Mutations in a nanobody designed against an ABM domain-containing protein

The target is an ABM domain-containing protein from Rhodobacterales: MSKHVAEIVTFKLADGVSPADFTALMQRTEGFVRAQDGFVTRQLSQSEDGSWTDYVVWKDMATAQKVAQEFMQQDFTPEVMAAIAPDSASMRHEEVLWQMAP

The starting nanobody, numbered sequentially rather than by an antibody scheme, is: EVQLVESGGGLVQAGDSLRLSCTASGRTPGINNMAWFRQAPGKEREFVSVIAWSGGSTDYADSVRGRFSISADSAKNTVYLQMNSLKPEDTAVYYCAVLVLERDRDSNIYKLSLHWGQGTQVTVSS

In silico complex, binder last:
Amino acid sequence: MSKHVAEIVTFKLADGVSPADFTALMQRTEGFVRAQDGFVTRQLSQSEDGSWTDYVVWKDMATAQKVAQEFMQQDFTPEVMAAIAPDSASMRHEEVLWQMAP
Amino acid sequence: EVQLVESGGGLVQAGDSLRLSCTASGRTPGINNMAWFRQAPGKEREFVSVIAWSGGSTDYADSVRGRFSISADSAKNTVYLQMNSLKPEDTAVYYCAVLVLERDRDSNIYKLSLHWGQGTQVTVSS
């Protein structure tokens, strides 16, 4: 029995990158993520200290790991990573133990 | 640790061509994606072009599309940027970059980063 997996990416923006410009850049990744067979939900948020979170839920761990590898091969990915402050990005995968929706 | 070495920069006149190269060496599990960026004086580093090793997919910034061409020699772990019809606004330091995703073996925590070369200067005089 496979549980959903949360993919939690945290980072800060590179100097000179506005939140609006970064959000528009990340929206270029929508088609790639939406096309994944195990995609469940995604949200991008910013805290008041300037930290960002890209939070994605996948159907299982295998999907999350496969998509992470495929993301590294996309044409938009170098541009996304260049907009992120050096050494600030990390990603983790966690088992979703409980989930609620309207 | 991956090491990137760029070469091929120089001083040329508007309308000329240059070919840059970037060779990756060191401990690499396999190069999936290599990119060129550039930084003009007083400006932020900007994306130029990318090539995926698998499938050979390419993309370009609008400012260089049609003039620049990226290619790869996977046997040599080398990418090339052919720059044609150069303009003074192409003057910049050109950087090669590779994407790295590192995982802690004992956890599901990953570190994402671009690894950069030292850069090579391209100067286009009018």
């Amino acid at each position: 029995m496979s549980k959903h997996v949360a993919e939690i990416v945290t980072f800060k923006l590179a100097d000179g990158v506005s939140p609006a410009d970064f959000t528009a850049l990340m929206q270029r990744t929508e088609g790639f993520v939406r096309a994944q067979d195990g995609f469940v939900t995604r949200q991008l948020s910013q805290s008041e200290d300037g930290s960002w979170t890209d939070y994605v839920v996948w159907k299982d761990m295998a999907t999350a790991q496969k998509v992470a590898q495929e993301f590294m091969q996309q044409d938009f990915t170098p541009e996304v990573m260049a907009a992120i402050a050096p050494d600030s990005a990390s990603m983790r995968h966690e088992e979703v133990l409980w989930q609620m929706a309207p | 640790e991956v090491q990137l070495v760029e070469s091929g920069g120089g001083l040329v006149q508007a309308g000329d061509s240059l070919r840059l190269s970037c060779t990756a060496s060191g401990r690499t599990p396999g190069i999936n994606n290599m990119a060129w960026f550039r930084q003009a004086p007083g400006k932020e580093r900007e994306f130029v072009s990318v090539i995926a090793w698998s499938g050979g997919s390419t993309d370009y910034a609008d400012s260089v599309r049609g003039r620049f061409s990226i290619s790869a020699d996977s046997a040599k772990n080398t990418v090339y940027l052919q720059m044609n019809s150069l303009k003074p606004e192409d003057t910049a330091v050109y950087y090669c970059a590779v994407l790295v995703l590192e995982r802690d073996r004992d956890s599901n925590i990953y570190k994402l980063s671009l690894h950069w070369g030292q850069g090579t200067q391209v100067t286009v005089s009018s």

All structures and effects on binding are a prediction model's estimates, not measured results.

1. The first candidate carries D59→E, L99→M and K111→F. Binder D59 lies against the like-charged target D75, L99 packs against target M72, T77, P78 and M81, and K111 grazes target D87 and A89. The model suggests that these mutations lower affinity, so the starting design remains the incumbent, the best design so far. No reliable pose emerges, and the loss cannot be traced to one mutation.

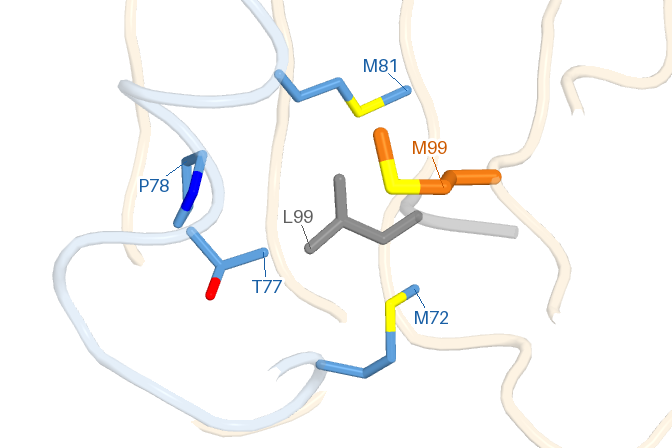
L99→M beside target M72, T77, P78 and M81, with the old side chain gray, the new one orange and target residues blue. Each close-up shows one of several predicted models, with close polar atoms joined by dashes; some don't hold up in repeat predictions, and the text doesn't count them.

2. V100→G removes a CDR3 side chain that only brushes target M72. The candidate is predicted to be a far better binder and becomes the incumbent. Glycine hardly touches M72 either, but binder N108 now reaches target M61. Removing the β-branched valine may let the loop settle more favorably.

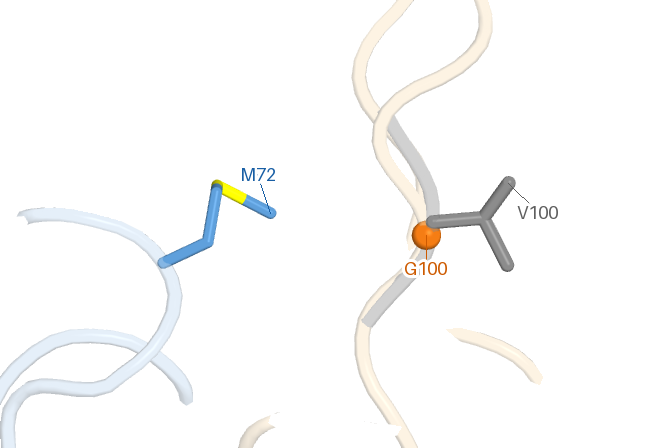
V100→G beside target M72.

3. N32→D, S54→D and S57→N alter CDR1 and CDR2. N32 rests on target M72 and Q73, S54 skims Q73, and S57 has no stable contact. Predicted binding worsens sharply, and the incumbent stays. None of the new residues holds a contact, and binder N108 loses target M61 and H93. Added negative charge may suit this site poorly, since it includes target D75 and E79.

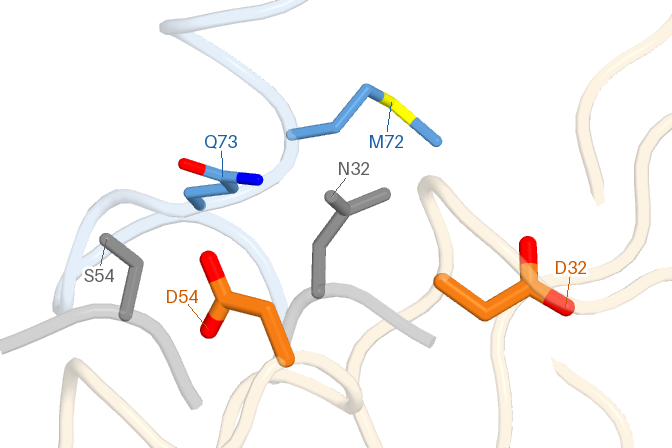
N32→D and S54→D with target M72 and Q73.

4. L114→Q replaces a CDR3 leucine lying against target M81 and A82. Bearing this mutation, the binder is expected to bind less strongly, and it is set aside. Glutamine still packs against M81 and hydrogen-bonds to its backbone, but loses A82. The new bond probably does not repay the cost of placing an amide on a nonpolar patch.

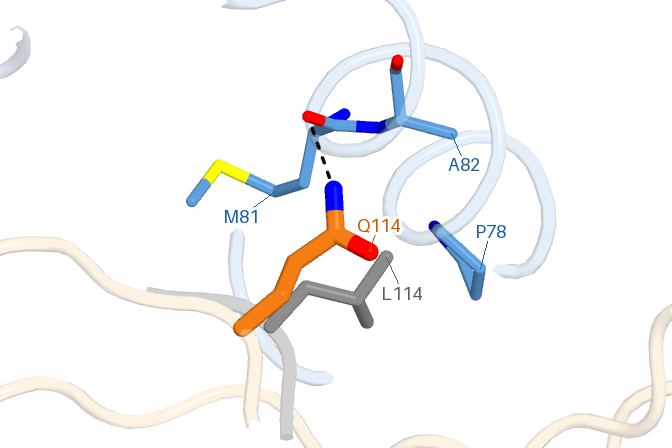
L114→Q with target P78, M81 and A82.

5. N33→Q lengthens a CDR1 residue that touches target Q73 and hydrogen-bonds to the backbone of Q74. The model suggests that this raises affinity, and the candidate becomes the incumbent. Glutamine keeps those contacts, adds a bond to the Q73 backbone and packs against target M72 and P78, although binder V50 loses target D75. The extra methylene seems to give the amide useful reach while adding nonpolar contact.

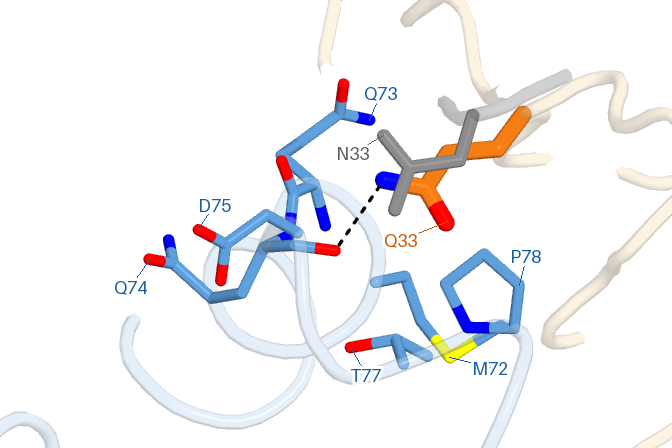
N33→Q among target M72, Q73, Q74, D75, T77 and P78.

6. Y110→S removes a CDR3 ring that lies on target M91 and H93, at a position whose backbone hydrogen-bonds to that of M91. The candidate is predicted to be a much poorer binder and is dropped. The backbone bond survives, but the packing disappears and the pose changes. Backbone pairing alone appears insufficient to hold the binder in place on this target strand.

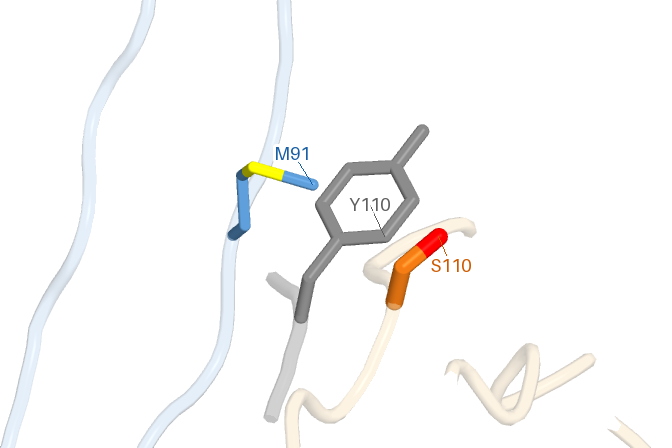
Y110→S beside target M91, with the old binder laid onto the new pose.

7. This candidate combines I31→Y, A52→Y, N108→R and L112→F. I31 has no stable contact, and A52 grazes target Q73. N108 packs against target M61 and H93 and pairs with the H93 backbone, while L112 lies against target M81, A89, S90 and M91. Predicted binding worsens greatly, so the incumbent stays. Y31 remains out of contact, R108 keeps the old contacts, and F112 trades S90 for target F71 and M72. Y52 packs against target Q73 and Q74 and bonds to their backbones, while binder Q33 loses Q73. The larger side chains may crowd the interface, though none is tested alone.

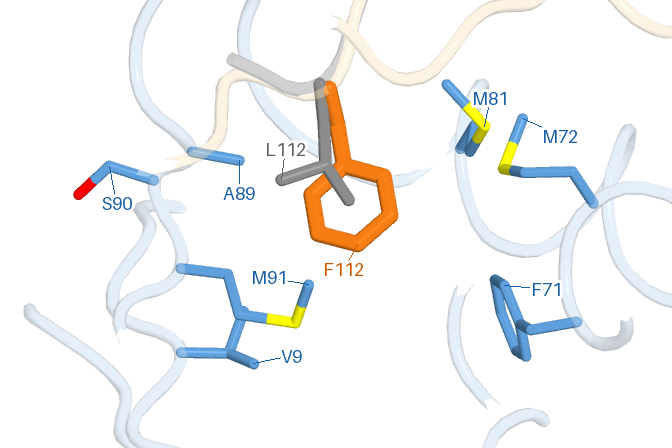
L112→F among target V9, F71, M72, M81, A89, S90 and M91.

8. L114→I substitutes an isomer for the leucine on target M81 and A82. The binder is expected to bind with about the same strength, and the incumbent is retained. Isoleucine keeps both contacts. Taken with the glutamine result, this suggests that nonpolar character matters more here than exact branching.

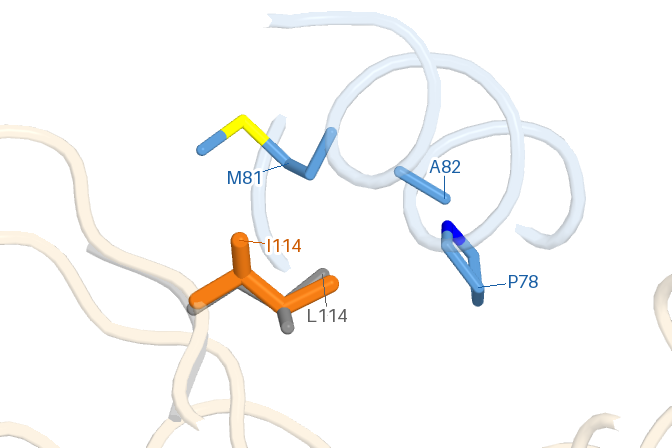
L114→I with target P78, M81 and A82.

9. L101→F, I109→V and L112→I all fall in CDR3. L101 packs against target A68, Q69 and M72, I109 brushes target M91 and R92, and L112 contacts target M81, A89, S90 and M91. The model suggests lower affinity, and the candidate is discarded. F101 adds M91 and V109 stays peripheral, while I112 touches only M72 and M81. Binder F47 and L99 lose target P78 and N108 loses target M61, although V50 gains target D75 and L99 gains M72. The reshaped loop may seat less well, but the cause is not isolated.

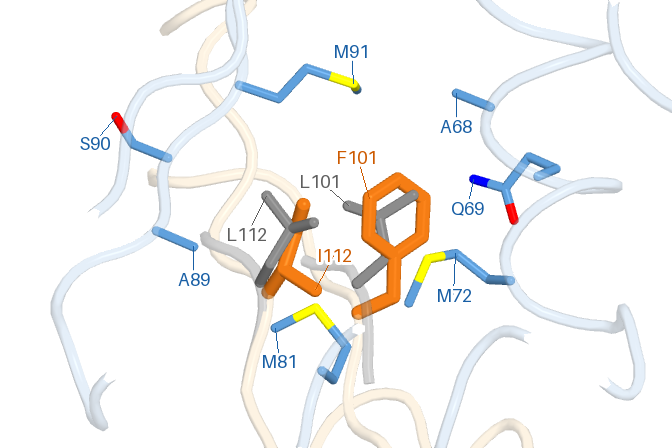
L101→F and L112→I with target A68, Q69, M72, M81, A89, S90 and M91.

10. The mutations are N32→L, L99→Y, L101→D and L114→V. N32 has no stable contact in the incumbent. L99 packs against target T77, P78 and M81, L101 against A68, Q69 and M72, and L114 against M81 and A82. The candidate is predicted to be a far poorer binder and is not kept. It has no dependable pose. Changing these leucines together, one of them to a charged residue, plausibly disrupts the nonpolar center of the interface.

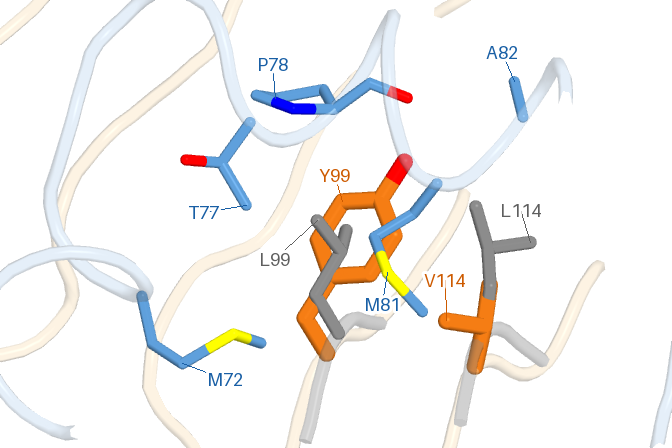
L99→Y and L114→V with target M72, T77, P78, M81 and A82, the variant laid onto the earlier design's pose.

11. K111→R exchanges basic residues at a CDR3 position that only skims target A89. Predicted binding holds, and the incumbent stays. Arginine makes the same marginal contact, so its guanidinium group apparently has little to engage.

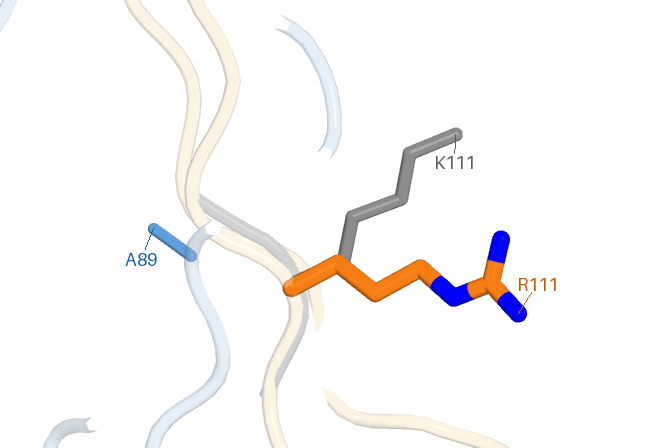
K111→R beside target A89.

12. This candidate carries P29→S, A52→T, L112→P and L114→I. P29 has no lasting contact and A52 grazes target Q73. L112 lies against target M81, A89, S90 and M91, and L114 against M81 and A82. The binder is expected to bind more strongly and becomes the incumbent. T52 packs against Q73 and hydrogen-bonds to its backbone, P112 keeps M81 and A89, I114 keeps both partners, and S29 stays out of contact. Binder L101 gains M91, while Q33 loses target M72. Since L114→I alone was neutral, the new hydrogen bond or stiffening of the loop by proline is a likelier source of the gain.

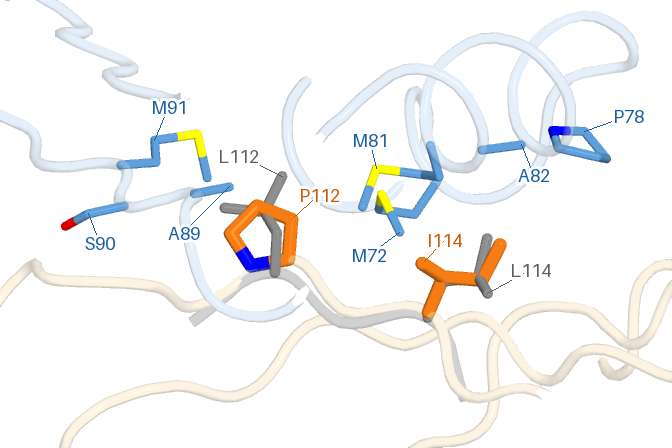
L112→P and L114→I with target M72, P78, M81, A82, A89, S90 and M91.

13. K111→R is applied to the new incumbent, where the lysine brushes target A89 and S90. The model suggests that affinity stays about where it was, and the mutation is not adopted. Arginine grazes only A89, and binder P112 picks up target M72. Position 111 again seems too peripheral for this exchange to matter.

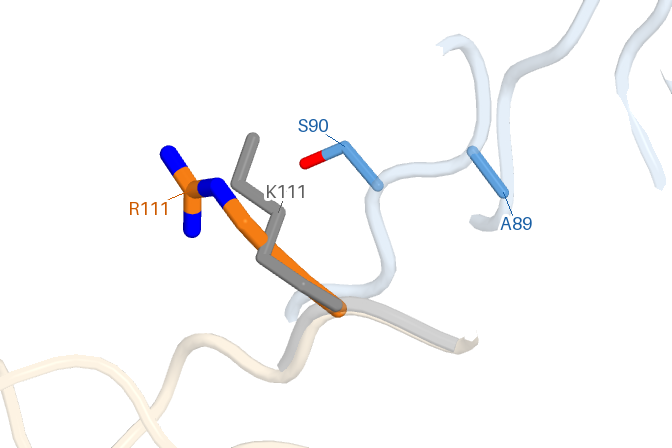
K111→R beside target A89 and S90.

14. D106→G removes an acidic CDR3 side chain with no stable target contact. The binder is predicted to be essentially unchanged, and the incumbent stays. Glycine makes no contact either, suggesting that neither charge nor flexibility matters much here.

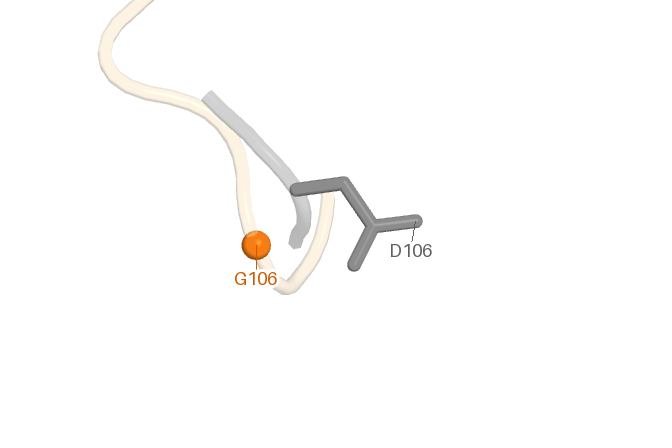
D106→G, with no target residue close enough to be drawn.

15. N32→G, D59→S, L99→F and K111→R are introduced together. N32 touches target M72, D59 lies against target D75, L99 packs against target T77, P78 and M81, and K111 skims target A89 and S90. Predicted binding worsens markedly, and the candidate is dropped. G32 has no contact, S59 only grazes D75, R111 still grazes A89, and F99 loses T77. Binder P112 gains S90, but T52 no longer packs against target Q73, L101 loses M72, and N108 loses its backbone bond to target H93. K111→R alone was neutral, so the others probably loosen the fit, outweighing any relief of charge repulsion.

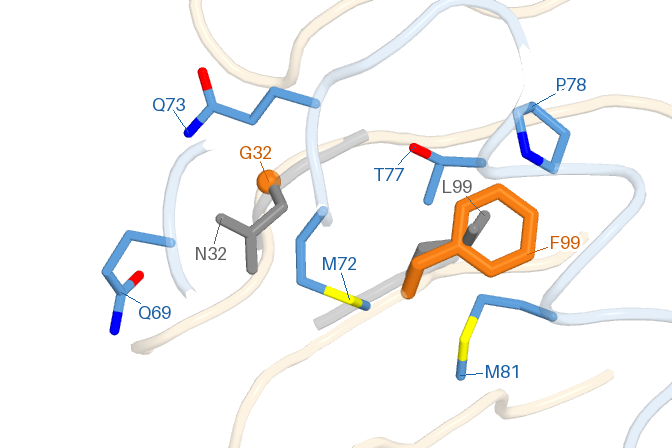
L99→F and N32→G with target Q69, M72, Q73, T77, P78 and M81.

16. R105→P alters a CDR3 residue with no lasting target contact. The binder is expected to bind about as strongly as before, and the incumbent is retained. Proline also stays clear of the target. Binder N108 loses its backbone bond to target H93, which suggests that this bond is dispensable.

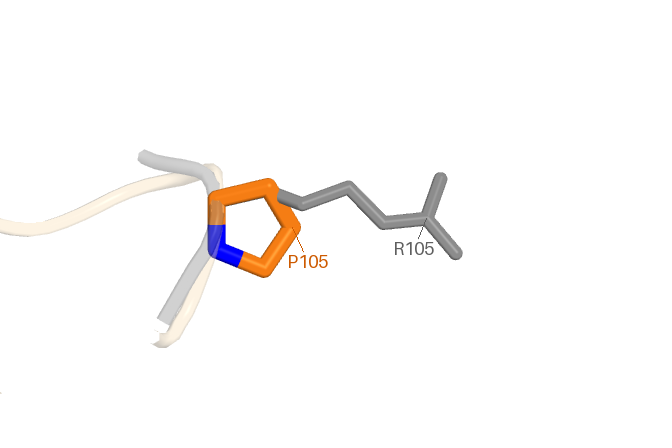
R105→P, with no target residue near enough to be shown.

17. G100→F, L101→M and E102→Y change consecutive CDR3 residues. G100 grazes target M72, L101 packs against target A68, Q69, M72 and M91, and E102 has no stable contact. The model suggests higher affinity, and the candidate becomes the incumbent. F100 only brushes M72, M101 keeps all its partners but Q69, and Y102 stays out of contact. Binder P112 gains M72, while L99 loses target P78, Y110 loses target H93, and N108 loses its backbone bond to H93. These contacts do not explain the gain. Position 100 evidently need not be small, so any earlier penalty may have come from valine's branching.

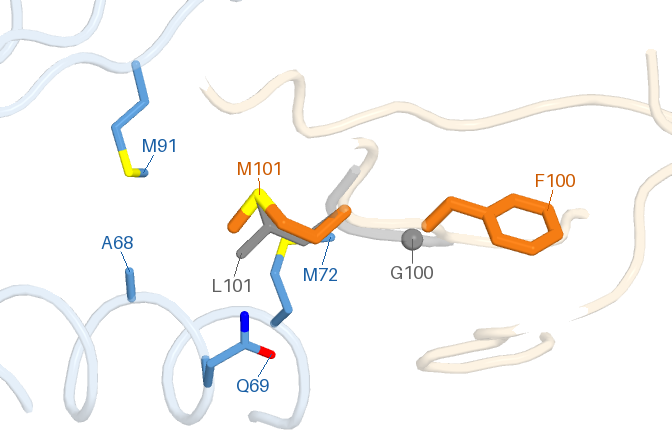
L101→M and G100→F with target A68, Q69, M72 and M91.

18. This candidate carries D59→F, N108→Y and I109→M. D59 lies against target D75, while N108 and I109 skim the target strand from S90 to H93. It is predicted to be a poorer binder and is not kept. F59 packs against D75, Y108 has no stable contact, and M109 reaches H93. Binder Q33 regains target M72 and L99 regains target P78. However, T52 and Y110 lose their hydrogen bonds to the backbones of target Q73 and M91, respectively, and P112 loses target A89. These losses may outweigh the new packing.

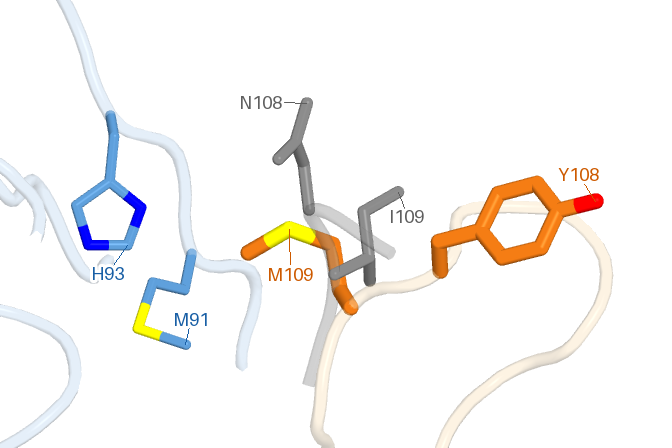
I109→M and N108→Y with target M91 and H93, the old binder laid onto the new pose.

19. N32→K replaces a CDR1 asparagine resting on target M72. Predicted binding holds, and the incumbent stays. Lysine keeps M72, adds target Q73 and hydrogen-bonds to target Q69. The cost of ordering and desolvating a long charged side chain may cancel these gains.

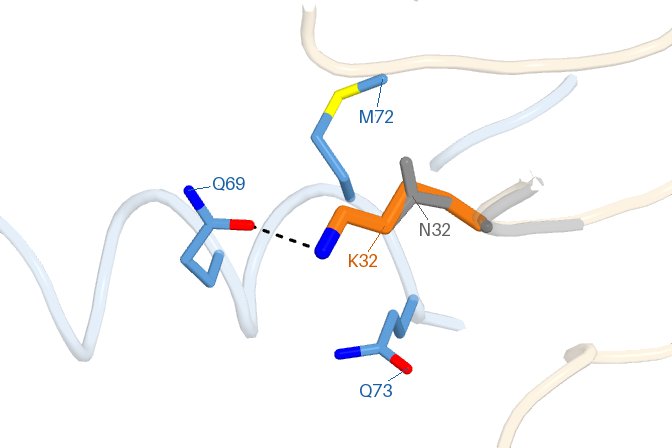
N32→K with target Q69, M72 and Q73.

The best design overall is candidate 17, which has a confidently modelled interface and is predicted to bind far better than the start. It carries P29→S, N33→Q, A52→T, V100→F, L101→M, E102→Y, L112→P and L114→I, and its sequence is: EVQLVESGGGLVQAGDSLRLSCTASGRTSGINQMAWFRQAPGKEREFVSVITWSGGSTDYADSVRGRFSISADSAKNTVYLQMNSLKPEDTAVYYCAVLFMYRDRDSNIYKPSIHWGQGTQVTVSS

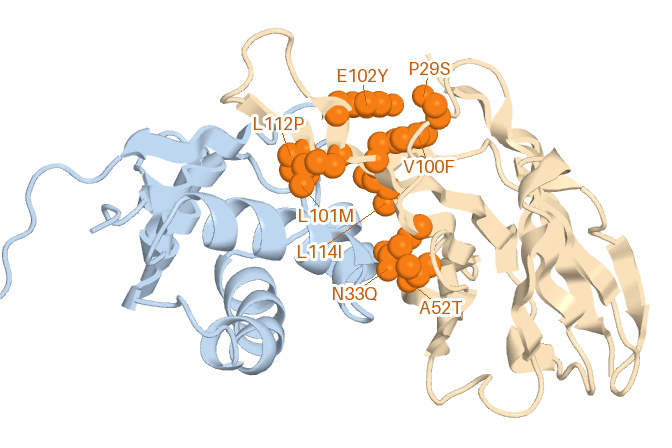
The final complex, with the target pale blue, the binder pale orange and side chains that differ from the start as orange spheres.

The predictions favor a binder that covers the target's nonpolar surface around M72, P78, M81, A82 and M91. Binder L99, M101, P112 and I114 do this with small or medium nonpolar side chains, and either leucine or isoleucine serves at 114. Binder A35, F37, F47, V50 and W116, none of them varied, complete the cover over target P78 and A82. Around this center, the model favors glutamine at binder position 33 and, less certainly, threonine at 52, which hydrogen-bond to the backbone of target Q74 and Q73, respectively. It also favors tyrosine at 110, which both pairs with and packs against target M91.

The clearest things to avoid, by these predictions, are a small polar residue at binder position 110, an amide at 114 and valine at 100. Aromatics at 99 or 112, aspartate at 101 and added acids at 32 and 54 are suspect, but appear only in combinations. Despite the like charges of binder D59 and target D75, no candidate that replaces D59 is predicted to gain. The single mutations tried at 32, 105, 106 and 111 leave predicted binding about the same, even when they add contacts.